Designing an antibody Fv against a bacterial HicB family protein

A glutamine on one strand of the target, a bacterial HicB family protein, meets both chains of the starting antibody and offers hydrogen bonds through its backbone and its side chain. The site also includes acidic loop residues and a helix with a nonpolar face. Every structure and binding outcome here is a prediction from modeled complexes, not a measurement.

Target sequence: MTEVTLTTIYEEAEEGGYIGYVAELPGANTQGETLEDVRQNLTEAIQLILEANREEFERQYSPSAKVTREQLILRAA

Starting antibody: VH: QVQLVQSGAEVKKPGASVKVSCKAFGYTFTKHYIHWVRQAPGQGLEWVGWIYPESGRTRYAQKFQGRVTMTRDTSISTAYMELSRLRSDDTAVYYCARDRQALNNALDSWGQGTMVTVSS VL: DIQMTQSPSSVSASVGDRVTIACQASQYIRSFLNWYQQRPGKAPQLLIYAAFVLQSGVPSRFSGSGSGTDFTLTINSLQPEDFATYYCQQNYDFRYTFGGGTKLEIK

Here is the predicted structure of the unmutated complex.
Amino acid sequence: MTEVTLTTIYEEAEEGGYIGYVAELPGANTQGETLEDVRQNLTEAIQLILEANREEFERQYSPSAKVTREQLILRAA
Amino acid sequence: QVQLVQSGAEVKKPGASVKVSCKAFGYTFTKHYIHWVRQAPGQGLEWVGWIYPESGRTRYAQKFQGRVTMTRDTSISTAYMELSRLRSDDTAVYYCARDRQALNNALDSWGQGTMVTVSS
Amino acid sequence: DIQMTQSPSSVSASVGDRVTIACQASQYIRSFLNWYQQRPGKAPQLLIYAAFVLQSGVPSRFSGSGSGTDFTLTINSLQPEDFATYYCQQNYDFRYTFGGGTKLEIK
């Protein structure tokens, strides 16, 4: 069983502070004063982006008679 | 509910200074950047800079370096922008705006704006 | 500084039309792109953030797309309240740069 991992990138701004983003998840972006703040904000940003994508899917979703819908929980480390 | 309330309109002569206030309500003032954005009559939006209230750290657009000072008073949840050596092309509405903390730090709440008129 | 170029600078359209507004960054900014709506006499309001995520309360007729340097805002089935000025804004470098704006006028 393989864990799913995400790649977080932190770029230090020239005059201090950080920008952060997730390589695999476009739009999961944040900015902050310290690396610790940006780490925490990115965890929240990941959740918000997944939620936003789910909301967009639900807005457009029109199920047919032959649809199966499941939830998959991947094993955490 | 998040709200930013700015000080009233100002009329200034060239060479003077102006200080605009922005009082924050409905959230933890120290945990969100406050941005200042101006708009000259009939023109687009122009970013002036930001302050992080917890630390007092600032960043200014290069155009305003040396003329703008952003400060705050955390005891009354108020941010300030002071612009010195005013000239007629500084005539604009000055907005304060709060960034959202997580996801992309967009400006999700804006003050009503403060008109600053610099008459020559 | 990262420059943001919007096009067109103005557009005339009718209620019910589809409108597309373009925004181009002078360098790669990933998805650090936000859109704002400004109605006459009012402060700007956040419309879309992270290139494609709708702000709470924004109608689904608005959508954003793009990444890197080329971004678009699309308004489907225009309503009377959509006649306003739209600004894109980047913050990839911890500095905020706005596009010049696109004024959407009734035809």
């Amino acid at each position: 069983m393989t864990e799913v991992t995400l790649t977080t990138i932190y770029e230090e701004a020239e005059e201090g502070g950080y920008i952060g983003y997730v390589a695999e998840l476009p739009g999961a972006n944040t900015q902050g004063e310290t690396l610790e703040d940006v780490r925490q904000n990115l965890t929240e940003a990941i959740q918000l982006i997944l939620e936003a994508n789910r909301e967009e899917f639900e807005r457009q979703y029109s199920p047919s008679a032959k649809v199966t819908r499941e939830q998959l929980i991947l094993r955490a480390a | 509910q998040v709200q930013l309330v700015q000080s009233g309109a100002e009329v200034k002569k060239p060479g003077a200074s102006v200080k605009v206030s922005c009082k924050a309500f409905g959230y933890t003032f120290t945990k969100h950047y406050i941005h200042w954005v101006r708009q000259a009559p009939g023109q687009g939006l122009e970013w002036v800079g930001w302050i992080y209230p917890e630390s007092g750290r600032t960043r200014y657009a290069q155009k305003f370096q040396g003329r703008v000072t952003m400060t705050r008073d955390t005891s009354i949840s108020t941010a300030y922008m002071e612009l010195s050596r005013l000239r007629s092309d500084d005539t604009a509405v000055y907005y304060c705006a709060r960034d959202r903390q997580a996801l992309n730090n967009a400006l999700d709440s804006w003050g009503q704006g403060t008109m600053v008129t610099v008459s020559s | 500084d990262i420059q943001m170029t919007q096009s067109p600078s103005s557009v005339s359209a009718s209620v019910g039309d589809r409108v597309t507004i373009a925004c181009q960054a002078s360098q790669y900014i990933r998805s650090f792109l936000n859109w704002y709506q400004q109605r006459p006499g009012k402060a700007p309001q956040l419309l879309i953030y992270a290139a494609f995520v709708l702000q709470s309360g924004v109608p689904s007729r608005f959508s954003g797309s793009g990444s890197g340097t080329d971004f678009t805002l699309t308004i489907n089935s225009l309503q009377p309240e959509d006649f306003a000025t739209y600004y894109c804004q980047q913050n990839y470098d911890f500095r905020y740069t706005f596009g010049g704006g696109t004024k959407l006028e009734i035809k």

Antibody residues are marked HC (heavy chain) or LC (light chain), and unmarked residues belong to the target. Numbering is sequential along each chain. Each candidate is built on the best design so far, the parent, and compared with it.

Q: Is predicted binding lower or higher after HC Leu103Arg and LC Ala50Glu?

A: Much lower, so the parent stays. HC Leu103, in CDR-H3, nestles against Ala28 and the helix residues Ala45, Leu48 and Ile49, while LC Ala50, in CDR-L2, rests on Gly27. Charged side chains probably suit these surfaces poorly, but the candidate cannot be placed reliably enough to show why it fails.

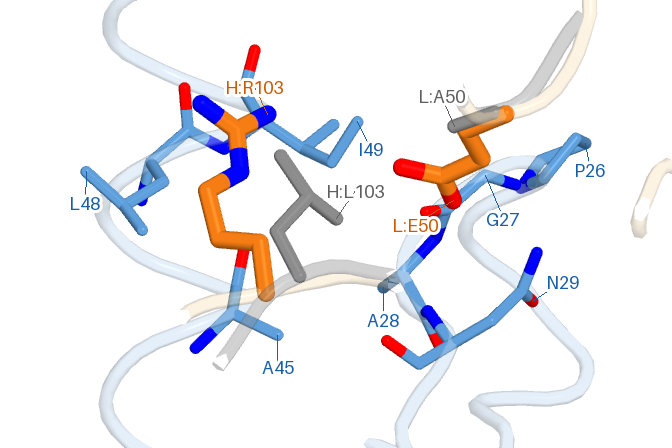
HC Leu103Arg and LC Ala50Glu are laid onto the parent's pose near Gly27, Ala45, Leu48 and Ile49, with old side chains gray, new ones orange and target residues blue. In every panel, a dashed line is a polar contact in that particular model; the text goes by what most predictions agree on, which may be fewer bonds.

Q: How would you describe the expected impact of HC Tyr33Ala and LC Ser31Ala on binding?

A: Strongly negative, and both are dropped. HC Tyr33, in CDR-H1, hydrogen-bonds to the side chain and backbone of Glu33, which a methyl group cannot do. LC Ser31 bonds to Asn29 through its backbone, which alanine retains. The tyrosine is the likelier loss, although the new contacts are uncertain.

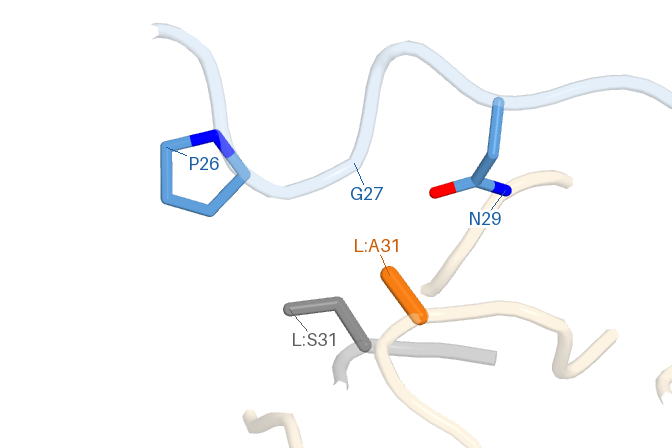
LC Ser31Ala is shown with Pro26, Gly27 and Asn29.

Q: Are HC Tyr33Lys and HC Ala102Tyr good or bad news for binding?

A: Bad news: predicted binding suffers, and the parent stays. Lysine complements the charge of Glu33 but may miss the tyrosine's hydrogen-bond geometry. HC Ala102 sits against Glu44, where a ring may be too bulky. No dependable pose emerges to test either idea.

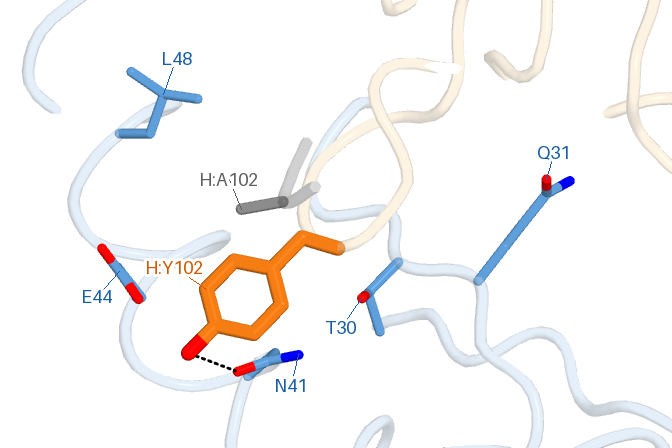
HC Ala102Tyr is shown with Asn41, Glu44 and Leu48.

Q: How do HC Tyr52Phe, HC Arg57Asn and LC Arg30Asn change predicted affinity?

A: They probably lower it, so none is kept. In CDR-H2, HC Tyr52 leans on Glu33, and HC Arg57 forms a salt bridge with it while bonding to the Glu15 backbone. LC Arg30 lies against Tyr21. The new placement is unclear, but asparagine lacks arginine's reach and charge.

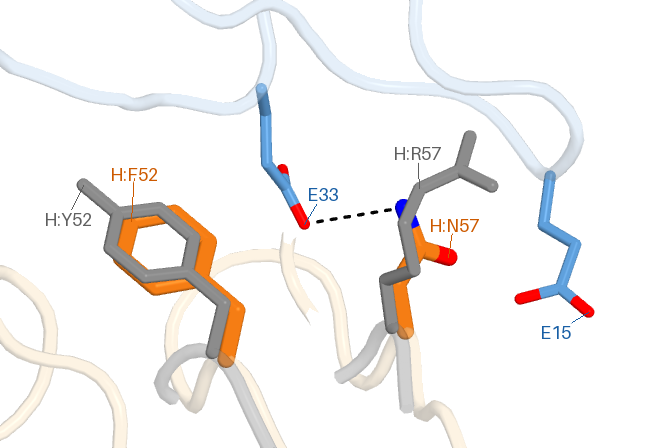
HC Arg57Asn and HC Tyr52Phe appear with Glu15 and Glu33.

Q: HC Tyr33Arg, LC Phe52Ile and LC Val53Asp: keep or toss?

A: Toss; modeled binding worsens, with no settled pose. Another candidate that trades the tyrosine beside Glu33 for a positive charge falls short. In the parent, LC Phe52 and LC Val53 cover Ile49 and Ala52, a nonpolar surface likely to disfavor aspartate.

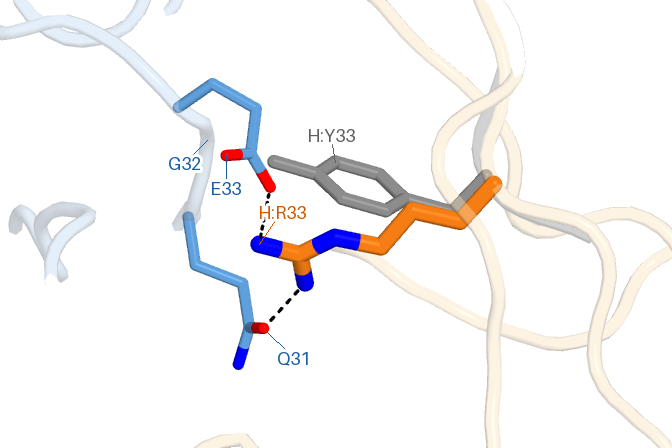
HC Tyr33Arg appears with Gln31, Gly32 and Glu33.

Q: Is predicted binding lower or higher after HC Arg59Asn and HC Asn105Gln?

A: Neither; it is essentially the same, and the parent stays. HC Asn59 still touches Glu15 but loses the salt bridge and the bond to the Gly16 backbone. HC Gln105 keeps the bond to the Gln31 backbone and gives up that to Thr30. The lost contacts seem dispensable, unless the mutations offset each other.

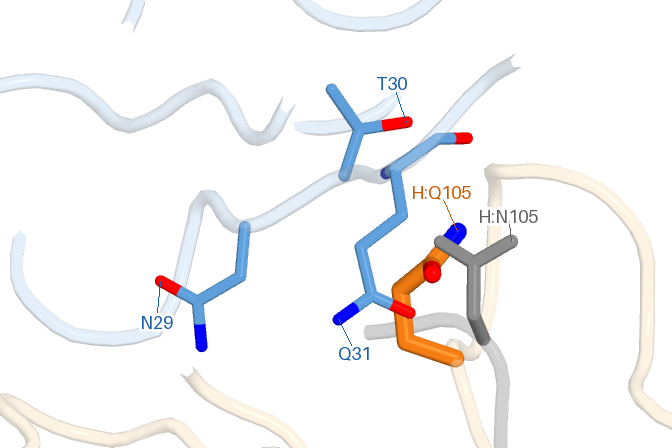
HC Asn105Gln is shown with Asn29, Thr30 and Gln31.

Q: What impact are HC Ala102Tyr, LC Phe32Tyr and LC Val53Leu expected to have on binding?

A: A strongly negative one, so all are dropped. Each enlarges a side chain already in contact: HC Ala102 with Glu44, LC Phe32 with Ile19, Tyr21 and Asn29, and LC Val53 with Ala52. Crowding is plausible, though the resulting complex is too uncertain to confirm it.

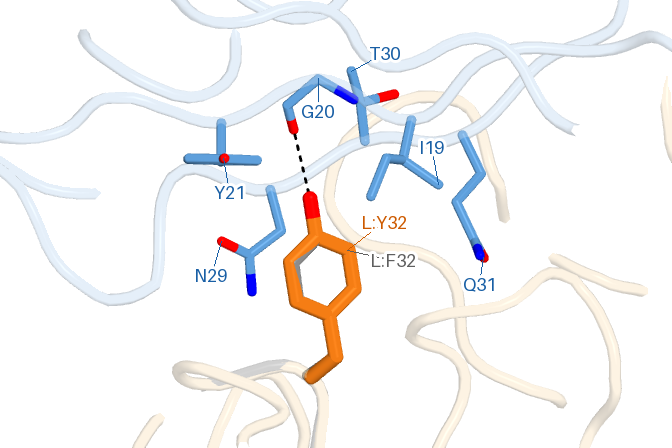
LC Phe32Tyr is shown with Ile19, Tyr21 and Asn29.

Q: Are HC Asn104Thr, LC Arg30Ile and LC Phe94Ser good or bad news?

A: Bad news: computed binding falls, and the parent stays. HC Asn104 hydrogen-bonds with Asn29, and LC Arg30 touches Tyr21. LC Phe94, in CDR-L3, spreads over Ala13, Gly17, Gln31 and Gly32. Glycines let a flat ring approach the backbone closely, and serine probably leaves that space empty, although no clear pose results.

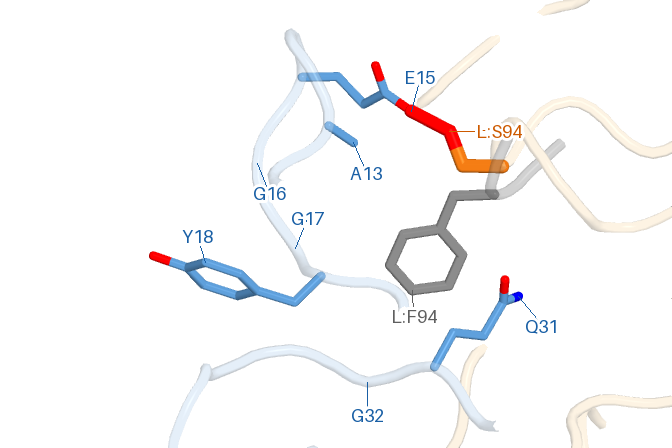
LC Phe94Ser appears with Ala13, Gly17, Gln31 and Gly32.

Q: How do HC Gln101Tyr, HC Ala102Phe and LC Ser31Gly change predicted affinity?

A: They probably lower it, and none is kept. HC Gln101 and LC Ser31 use their backbones to bond to Thr30 and Asn29, respectively. Adjacent rings near Thr30 and Glu44, or a flexible glycine, could disturb that geometry, but the new contacts are unresolved.

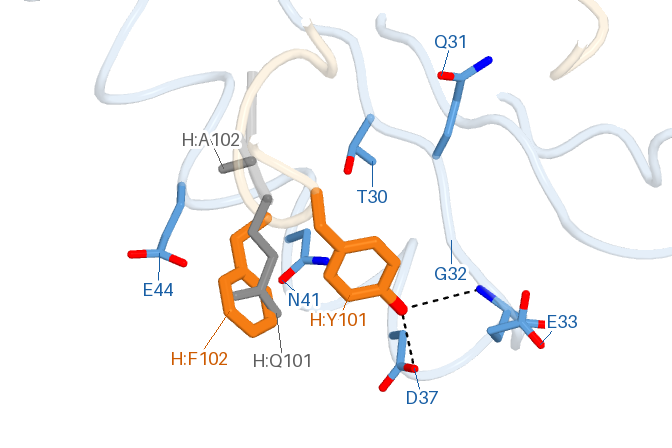
HC Gln101Tyr and HC Ala102Phe appear with Thr30, Asn41 and Glu44.

Q: LC Arg30Leu, LC Phe52Leu and LC Phe94Asn: keep or toss?

A: Toss; predicted binding worsens. These mutations shorten the side chain against Tyr21 and remove the rings over Ile49 and the Gly17 and Gly32 patch. Lost packing is a reasonable guess in the absence of a trustworthy pose.

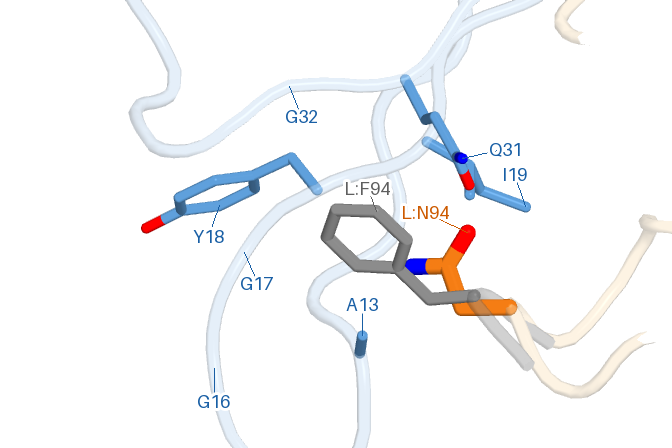
LC Phe94Asn is shown with Ala13, Gly17, Gln31 and Gly32.

Q: Is predicted binding lower or higher after LC Phe32Tyr and LC Leu33Pro?

A: Higher, and this becomes the parent. Where LC Phe32 meets Ile19, Tyr21 and Asn29, LC Tyr32 lies against Pro26 and Gly27 and bonds backbone to backbone with Gly27. HC Asn104 gains bonds to the Gly27 and Asn29 backbones, and HC Arg100 gains a salt bridge to Glu44, while LC Ser31 loses its bond to Asn29. LC Pro33 makes no lasting contact but may reshape CDR-L1. The same tyrosine appears in an earlier losing candidate, so context seems to matter.

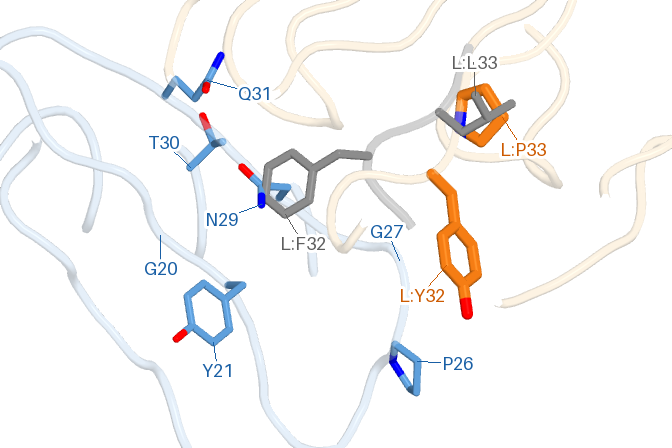
LC Phe32Tyr and LC Leu33Pro are shown with Tyr21, Pro26, Gly27 and Asn29.

Q: How would you describe the expected impact of LC Asn91Ser, LC Tyr92Phe and LC Phe94Ile on binding?

A: Strongly negative, so the parent stays. LC Asn91 and LC Tyr92 only graze Gln31 in this parent, whereas LC Phe94 now also covers Tyr18 and Ile19 and bonds to Gln31 through its backbone. Suspicion falls on replacing that flat ring with branched isoleucine, though the mutation is not isolated and the pose is indefinite.

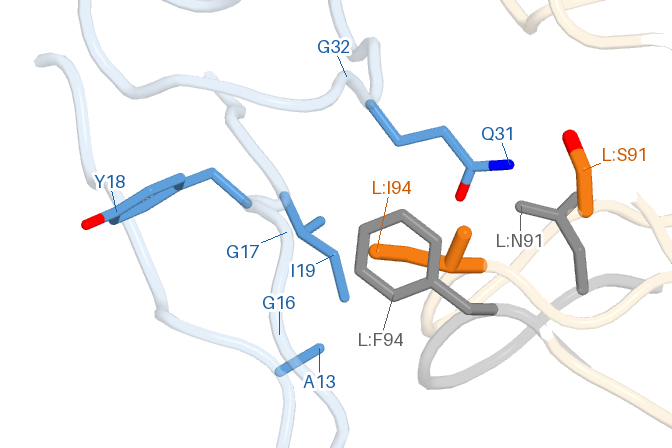
LC Phe94Ile and LC Asn91Ser appear with Gly17, Tyr18, Ile19 and Gln31.

Q: Are HC Leu103Ala, HC Asn104Gly and LC Tyr32Gly good or bad news?

A: Bad news: modeled binding weakens, and all are dropped. HC Ala103 touches Glu44 and Ala45 but no longer reaches Ala28, Leu48 or Ile49. HC Gly104 keeps only its backbone pairing with Asn29, and LC Gly32 loses steady contact. New LC contacts with Ile19, Asn29 and Gln31 apparently cannot compensate.

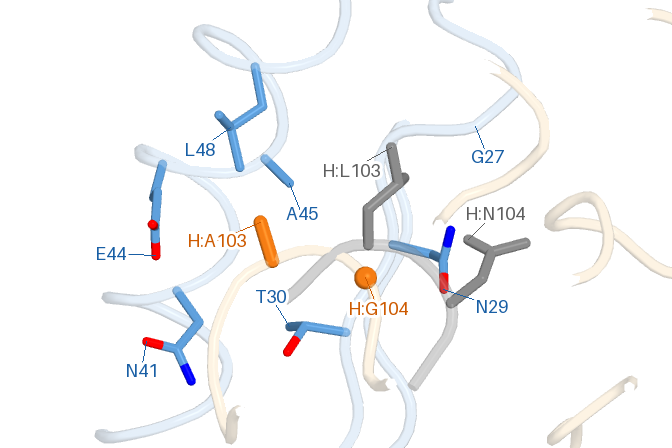
HC Leu103Ala and HC Asn104Gly appear with Asn29, Glu44, Ala45 and Leu48.

Q: How do HC Gln101Met and LC Tyr92Asp change predicted affinity?

A: They probably raise it, giving a new parent. Their own contacts do not explain this: HC Met101 keeps the backbone bond to Thr30, and LC Asp92 still only brushes Gln31. Elsewhere, the LC Asn91 backbone bonds to Gln31 and LC Arg95 forms a salt bridge with Glu15, suggesting a better seated CDR-L3. Meanwhile, HC Arg100 loses its salt bridge and HC Tyr33 its bond to the Glu33 backbone.

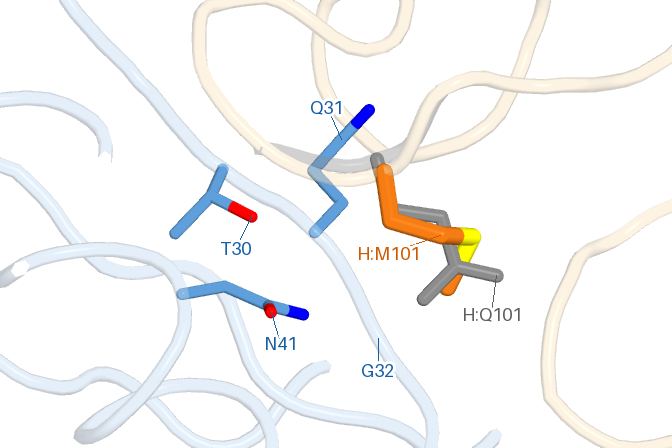
HC Gln101Met is shown with Thr30, Gln31, Gly32 and Asn41.

Q: HC Asn105Ser and LC Tyr32Leu: keep or toss?

A: Toss; predicted binding worsens sharply. HC Ser105 loses the bond to the Gln31 backbone that both asparagine and glutamine make, probably because it is too short. LC Leu32 still touches Gly27 but loses the backbone bond and the contact with Pro26. HC Asn104 also loses bonds to the Gly27 and Asn29 backbones.

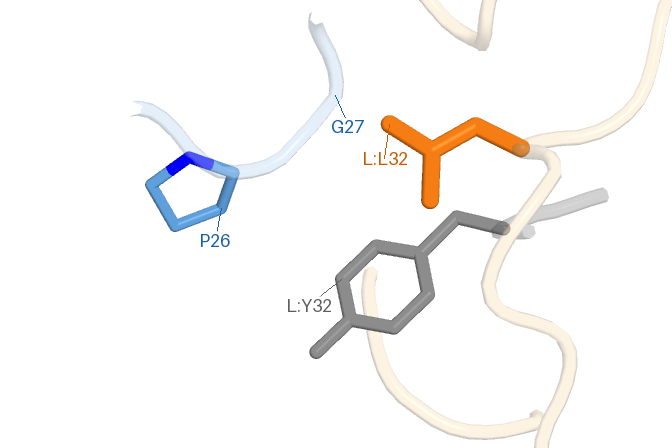
LC Tyr32Leu is shown with Pro26 and Gly27.

Q: Is predicted binding lower or higher after HC Arg100Asn, HC Leu107Phe and LC Ala51Gly?

A: Higher, and all are carried forward. HC Arg100 only skims Leu48, and none of the new residues steadily touches the target, so the effect is probably indirect, through loop shape. HC Tyr33 regains its bond to the Glu33 backbone, HC Ser55 bonds to Glu33, and HC Met101 settles against Thr30. In exchange, HC Ala102 leaves Asn41, and HC Leu103 leaves Ala28 and Ala45.

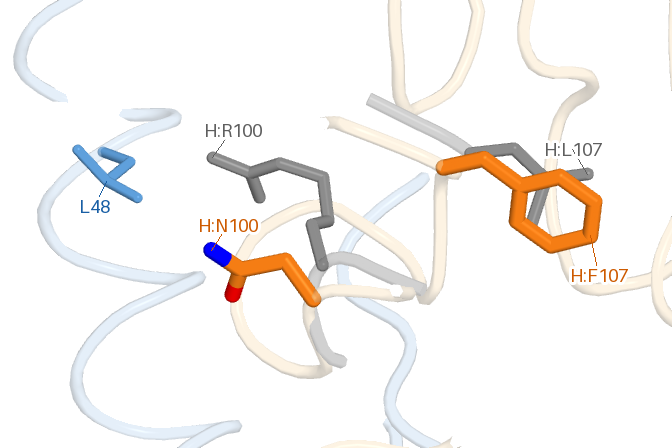
HC Arg100Asn and HC Leu107Phe appear with Leu48.

This last candidate is the best overall, with far better predicted binding than the start and an interface modeled with moderate confidence. It carries HC Arg100Asn, HC Gln101Met, HC Leu107Phe, LC Phe32Tyr, LC Leu33Pro, LC Ala51Gly and LC Tyr92Asp.

Final antibody: VH: QVQLVQSGAEVKKPGASVKVSCKAFGYTFTKHYIHWVRQAPGQGLEWVGWIYPESGRTRYAQKFQGRVTMTRDTSISTAYMELSRLRSDDTAVYYCARDNMALNNAFDSWGQGTMVTVSS VL: DIQMTQSPSSVSASVGDRVTIACQASQYIRSYPNWYQQRPGKAPQLLIYAGFVLQSGVPSRFSGSGSGTDFTLTINSLQPEDFATYYCQQNDDFRYTFGGGTKLEIK

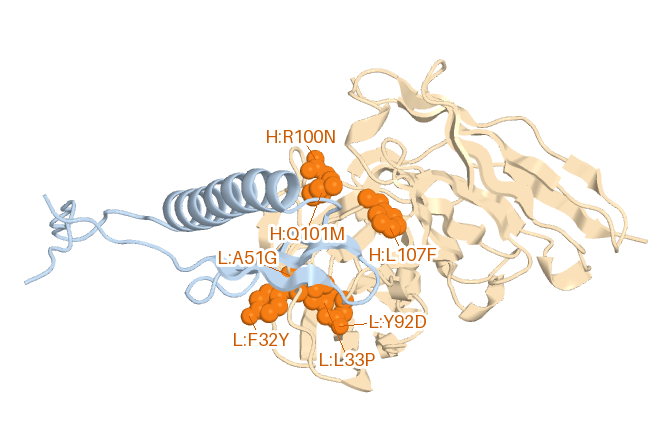
The final complex shows the target in pale blue and the antibody in pale orange, with side chains that differ from the start as orange spheres.

Because the mutations come in groups, each position's preference is an inference. Around Gln31, the predictions favor an aromatic ring at LC 94, an amide at HC 105 that reaches the target backbone, and backbone hydrogen bonds from CDR-L3. Around Glu33, they favor the donors HC Tyr33, HC Ser55 and positively charged HC Arg57, while the salt bridge from HC Arg59 to Glu15 appears optional. Tyrosine at LC 32, accompanied by LC Pro33, suits Pro26 and Gly27, and methionine at HC 101 fits against Thr30, Gly32 and Asn41.

The predictions disfavor candidates with rings at HC 102, smaller side chains at LC 32, LC 94 or HC 105, or new charges facing the nonpolar helix. Replacing HC Leu103 or HC Asn104 also fares poorly, although neither holds a steady contact in the final model. The favored designs preserve the contacts around Gln31 and Glu33 while changing loop residues that often touch the target little or not at all.